Editing a minibinder against tRNA (cytidine(34)-2'-O)-methyltransferase

The target is tRNA (cytidine(34)-2'-O)-methyltransferase.

Target sequence: MNELRIALYQPDIPGNTGTILRLAACLGLAVDIIEPAGFDLSDRNLKRAGMDYIAAVTLTRHVNWERFETWRAESGRRLVLASTKAAEPYTRFEFRADDILLFGRESAGVPDHVHDRADARILIPMAPGQRSLNIAMASAMIVGEAIRQTGAF

Starting binder sequence: SERQRKIIRDFLDDLYAELEAEKERLRELAKDSDDEDEAEELAEQIKALDEMFELLWSLFKKRLDSS

A model of the two together, with the target as the first chain:
Amino acid sequence: MNELRIALYQPDIPGNTGTILRLAACLGLAVDIIEPAGFDLSDRNLKRAGMDYIAAVTLTRHVNWERFETWRAESGRRLVLASTKAAEPYTRFEFRADDILLFGRESAGVPDHVHDRADARILIPMAPGQRSLNIAMASAMIVGEAIRQTGAF
Amino acid sequence: SERQRKIIRDFLDDLYAELEAEKERLRELAKDSDDEDEAEELAEQIKALDEMFELLWSLFKKRLDSS
Repeated sequence: MNELRIALYQPDIPGNTGTILRLAACLGLAVDIIEPAGFDLSDRNLKRAGMDYIAAVTLTRHVNWERFETWRAESGRRLVLASTKAAEPYTRFEFRADDILLFGRESAGVPDHVHDRADARILIPMAPGQRSLNIAMASAMIVGEAIRQTGAF
Repeated sequence: SERQRKIIRDFLDDLYAELEAEKERLRELAKDSDDEDEAEELAEQIKALDEMFELLWSLFKKRLDSS
């Protein structure tokens, strides 16, 4: 099992969540969902986005940020936030094989206290003043680079 | 398995289509930009999307070939 993990903070678009779950399934990555989601995380909604291989994804649902952070802290894993507010480009960042890569809400990112709590913050690649890339595409870029660096696939 | 290979191929096809659409959007923004730094950053984003897809393709190709 790959040690690298994807975490989604309160995801609000089911299609994007489904695409990220397909990516994780294809790469053998575990996924953490930090609830509440902006849509129903029932098996039916998830199945529409990735039915044939969703059962192979290790999906963990955390009832809120505080429970996720307690679990993360006990695990000793570094929390790496992808943020439009960060200064360090993801291409210059040195990933670890057991990192948790955290992605915020498409509509609103993460609250300041989550942003400040992350162990590292990396810049999502987008032009100044432009609307952001789709979160699923940004996830693929960052996850791909992390795997390239660590060989964790 | 052939089913897993199909699932990976279908995922890559869908991702490629989304990537091409995003690259076209970025090209239009770069074409319309009066700011040389902005246009340069948009071109770098287009290159990064291509590099991301090539990287993912190479990772999955091993799985597609080794099954």

All structures and binding effects here are computed rather than measured, so any of them may be mistaken.

The first step is R63I, on the binder's second helix, where the arginine rests against target F153. The edit is predicted to be strongly deleterious, and the starting design remains the incumbent. The variant has no reliable placement on the target, so its contacts can't be read. Possibly a short, branched side chain cannot replace arginine's reach and charged tip.

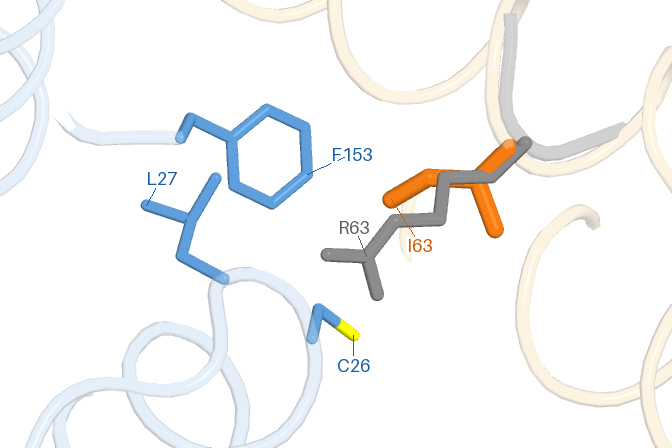
R63I laid onto the earlier pose near target C26, L27 and F153, with the old side chain gray, the new one orange and target residues blue. The close-ups each come from a single predicted structure, whose polar contacts are dashed; some don't hold up in repeat predictions, and the text doesn't count them.

Next is D10Y, in the first helix, replacing an aspartate that only grazes target R22. This is expected to hurt. The model cannot settle on a bound arrangement, but losing a negative charge beside an arginine, or adding a bulky ring there, could be responsible.

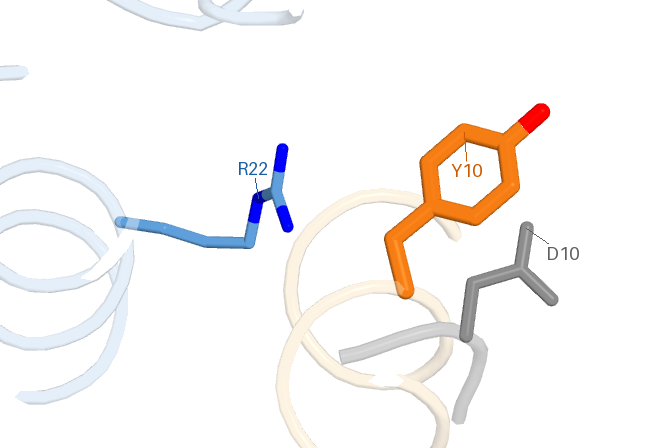
D10Y beside target R22.

D10E changes the same lightly touching aspartate to glutamate. The edit is predicted to be neutral, so D10 stays. E10 hydrogen-bonds to target R22 through its own backbone. Keeping the acid probably explains the tolerance, while the extra length buys nothing apparent.

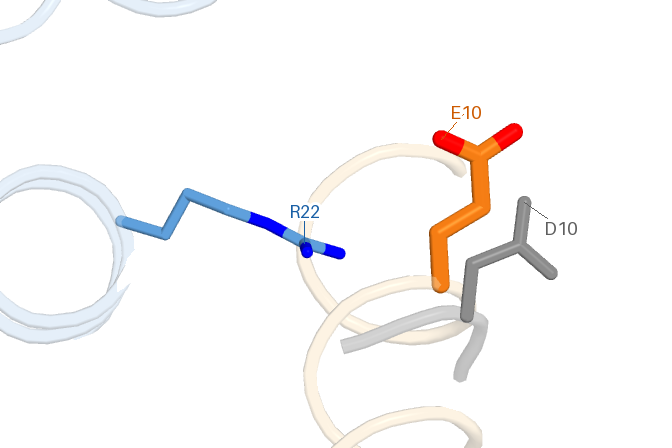
D10E beside target R22.

L55V alters a second-helix leucine that lies against target G144 and R148. The variant is expected to be a weaker binder, and its position on the target is uncertain. Glycine leaves an exposed patch on a helix for a partner to cover, and valine may be too short to do that. It also favors helices less than leucine does.

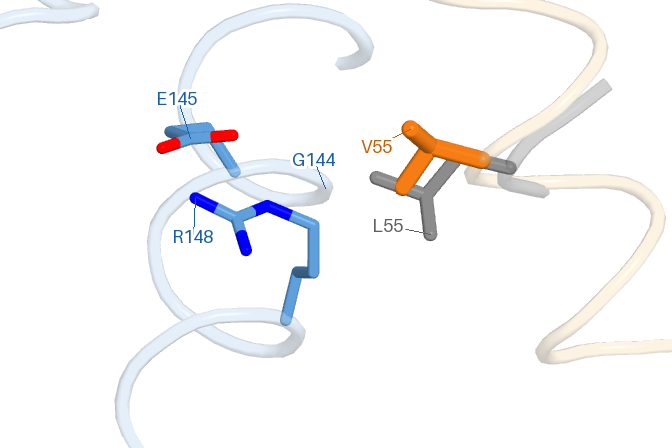
L55V near target G144, E145 and R148.

One turn along, L59Q replaces a leucine in contact with target I147 and F153. It is predicted to diminish binding sharply. No trustworthy complex emerges, though a polar amide is plausibly a poor partner for these greasy side chains.

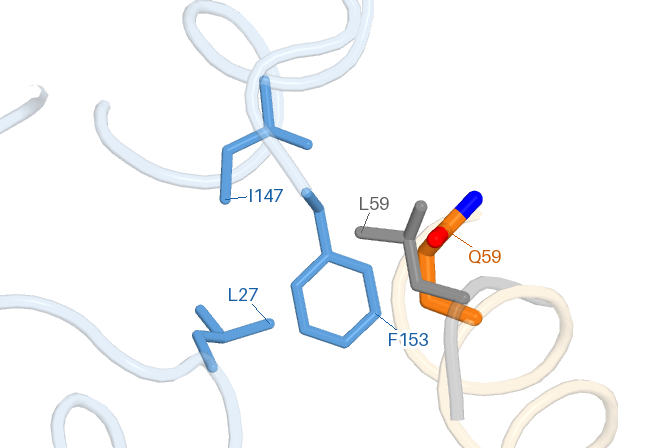
L59Q laid onto the earlier pose near target L27, I147 and F153.

R63N returns to the arginine lying on target F153. This edit is predicted to be deleterious, again without a dependable pose. It costs less than isoleucine did, but since both a polar and a nonpolar replacement lose, arginine's length or charge seems to matter.

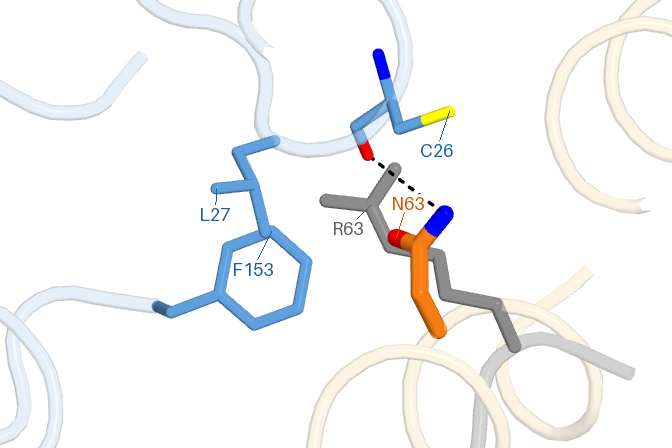
R63N near target C26, L27 and F153.

F11D changes the first-helix phenylalanine that sits against target R22, L23 and C26. It is expected to hurt badly, and the binder can no longer be placed with confidence. An acid might look attractive near R22, but it likely strips away a large nonpolar contact and puts a charge where water is scarce.

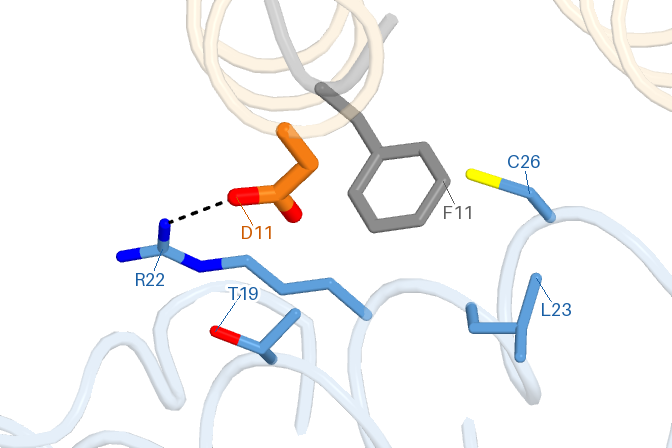
F11D among target T19, R22, L23 and C26.

Q4L sits near the binder's N-terminus, where the glutamine has no consistent contact with the target. The edit is predicted to boost binding, and this variant becomes the incumbent. L4 only brushes target A25 and C26. Meanwhile binder R63 gains hydrogen bonds to the backbone of those same residues and a contact with target L27. The benefit may therefore be partly indirect, with leucine helping this end of the binder settle.

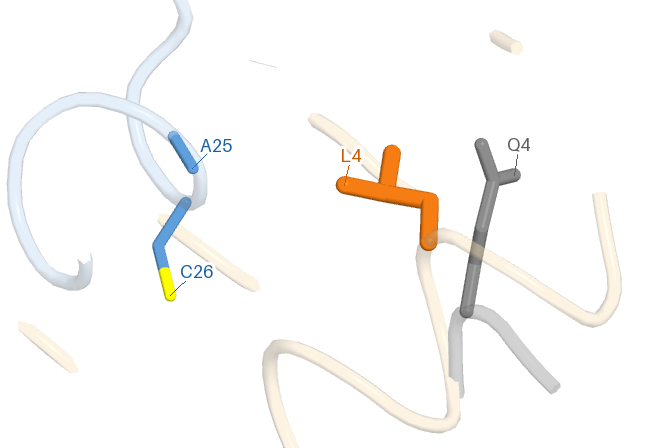
Q4L near target A25 and C26.

On that background, L55M swaps the leucine covering target G144 and R148. It is predicted to diminish binding, so L55 stays. Methionine keeps both contacts and adds target E145, but binder R63 loses its hydrogen bond to target A25, binder E41 leaves target A127, and binder L56 shifts from target L23 to A140. Together with the valine result, this suggests that leucine's particular shape suits the site.

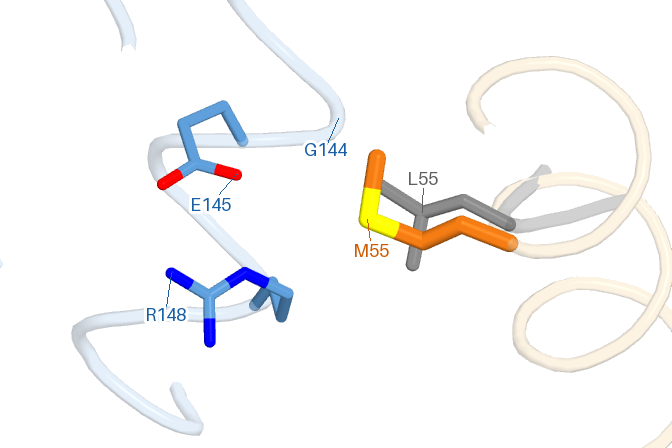
L55M near target G144, E145 and R148.

Next door, L56M replaces a leucine touching target L23. This is expected to help, and it is carried forward along with Q4L. M56 lies against target A140 instead. Binder M52 gains contact with target M137, and hydrogen bonds appear from binder R25 to target Q130 and from binder Q45 to the backbone of target A127, although binder D14 rests less closely on target R22. The flexible methionine may let the second helix seat better along its length.

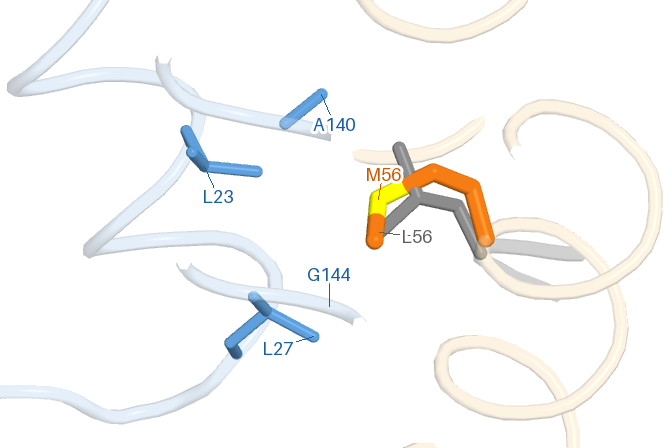
L56M among target L23, L27, A140 and G144.

L4I changes the leucine that skims target A25 and C26. The result is expected to be a weaker binder, and L4 is kept. Isoleucine makes no lasting contact, and binder M52 loses target M137. Hydrophobicity alone is evidently not enough. Branching next to the backbone may hold the side chain away from the target or suit the helix less well.

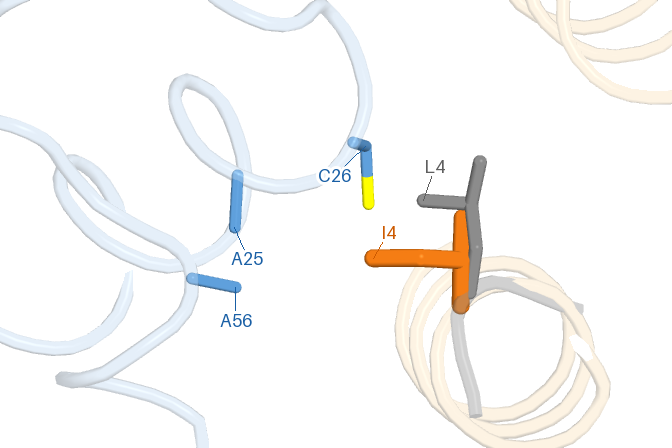
L4I near target A25, C26 and A56.

F11Y adds a hydroxyl to the ring lying against target R22, L23 and C26. It is predicted to be beneficial and joins the incumbent. Tyrosine keeps the same partners, while binder L15 now reaches target A140 and binder L42 reaches target Q130. No hydrogen bond is seen for the hydroxyl, so a small adjustment in seating is a possible explanation, though the contacts don't settle it.

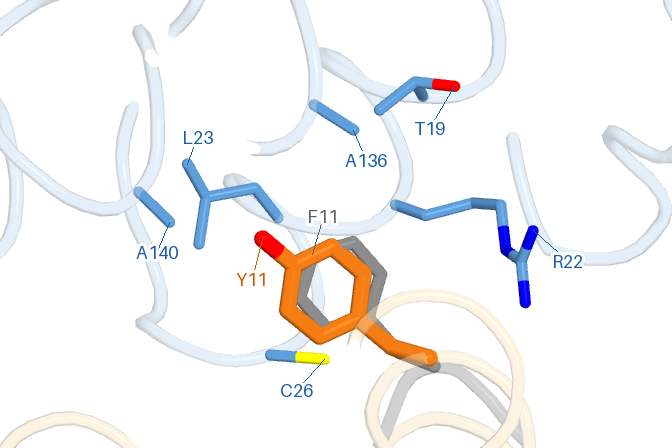
F11Y among target T19, R22, L23, C26, A136 and A140.

M52L edits a second-helix methionine in contact with target A140 and M141. This is expected to hurt, and M52 remains. Leucine touches the same residues, and binder L19 and F60 pick up target M137 and L23, respectively. However, binder L15 loses target A140, and the hydrogen bonds from binder D10 to target R22 and binder Q45 to target A127 disappear. A branched side chain here may nudge both helices out of their preferred fit.

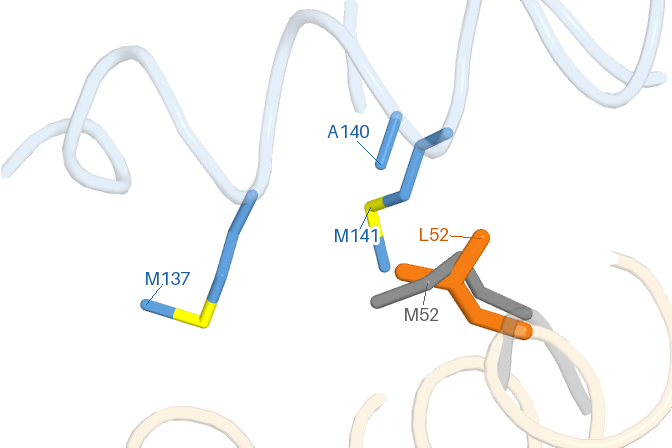
M52L near target M137, A140 and M141.

Y11M replaces the tyrosine on target R22, L23 and C26. It is predicted to be severely deleterious, so Y11 stays. Methionine still touches these residues, but binder D10 and E18 lose their hydrogen bonds to target R22 and N134, and binder L49 loses target M137. New nonpolar contacts from binder L59 and F60 don't compensate. Given the aspartate result too, this position appears to need a broad aromatic ring.

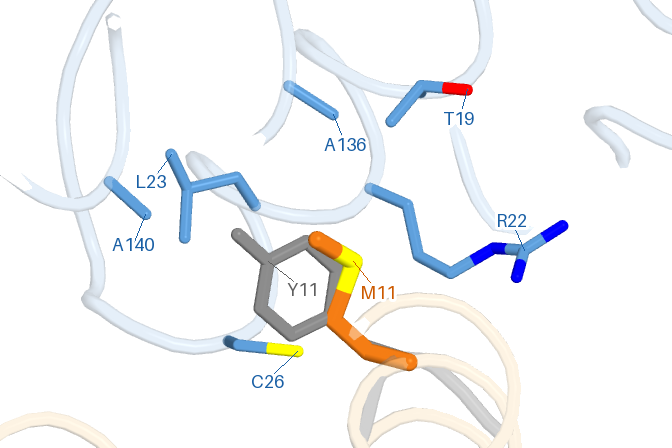
Y11M among target T19, R22, L23, C26, A136 and A140.

I7L alters a first-helix isoleucine that leans on target Y53. Predicted binding is essentially unchanged, and the incumbent keeps I7. Leucine makes the same contact, which suggests that this spot accepts either branching pattern.

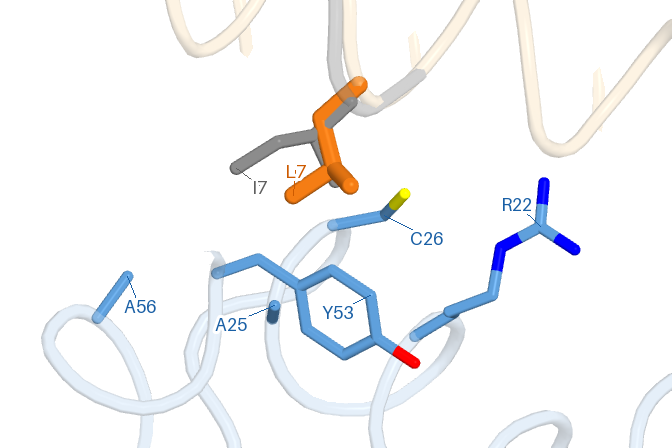
I7L near target R22, A25, C26, Y53 and A56.

L19T changes a first-helix leucine that just reaches target M137. The edit is predicted to be neutral and is not adopted. Threonine's contact is equally faint, and binder L59 slips off target G144 at no evident cost. Position 19 probably contributes little to the interface.

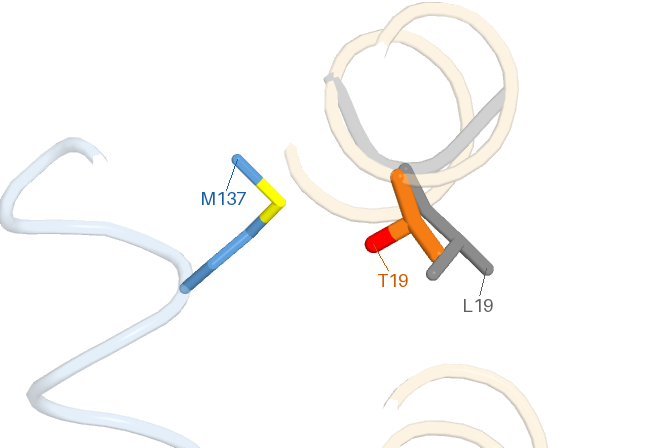
L19T near target M137.

L29M, late in the first helix, replaces a leucine in glancing contact with target Q130. It is expected neither to help nor to hurt, so L29 stays. Methionine lies more fully against Q130, but binder L42 gives up its own contact with that residue, so the two changes may cancel.

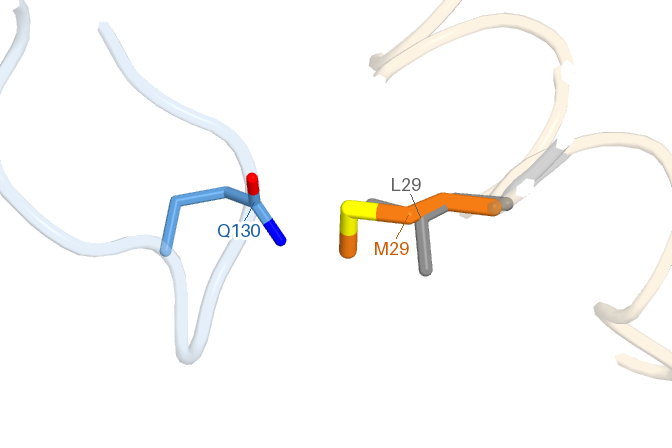
L29M beside target Q130.

L59Q now comes up on the current incumbent, where the leucine touches target G144, I147 and F153. It is predicted to diminish binding, though less drastically than in the starting design, and is dropped. This time there is a pose to inspect: glutamine holds on to I147 but loses G144 and F153, while binder E41 gains target P128. That supports the idea that this patch prefers a nonpolar partner.

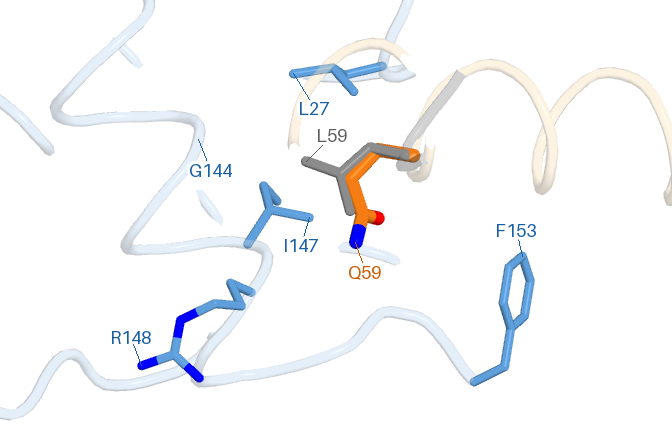
L59Q among target L27, G144, I147, R148 and F153.

The best design overall carries Q4L, F11Y and L56M. It is expected to be a much stronger binder than the starting design, and its interface is modelled with confidence.

Final binder sequence: SERLRKIIRDYLDDLYAELEAEKERLRELAKDSDDEDEAEELAEQIKALDEMFELMWSLFKKRLDSS

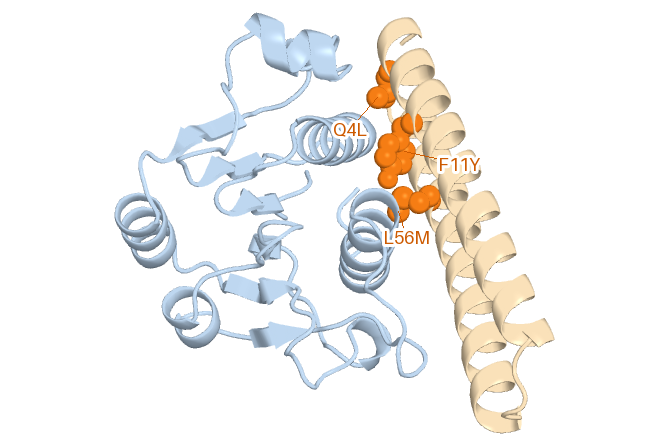
The final complex, with the target pale blue, the binder pale orange and the side chains changed by Q4L, F11Y and L56M as orange spheres.

For this target, the predictions favor a largely nonpolar face with closely matched side-chain shapes. On the binder's first helix, position 11 wants an aromatic ring against target R22, L23 and C26, with tyrosine ahead of phenylalanine. Position 4 favors leucine near target A25 and C26, and position 10 does best with an acid near target R22.

On the second helix, the predictions favor methionine at 52 and 56 around target A140, leucine at 55 over target G144 and R148, leucine at 59 against target I147 and F153, and arginine at 63 beside target L27 and F153. Binder D14 forms a salt bridge with target R22, and binder E18, R25 and Q45 hydrogen-bond to target N134, Q130 and the A127 backbone, respectively, but none of these was edited, so their worth is untested.

The predictions argue against removing the ring at 11, putting a polar amide at 59, shortening 63 or placing tyrosine at 10. Binder positions 7, 19 and 29 each tolerate the replacement tried, but swaps that look conservative are predicted to be costly at 4, 52 and 55, even when the new side chain touches the same target residues, as it can at 52 and 55.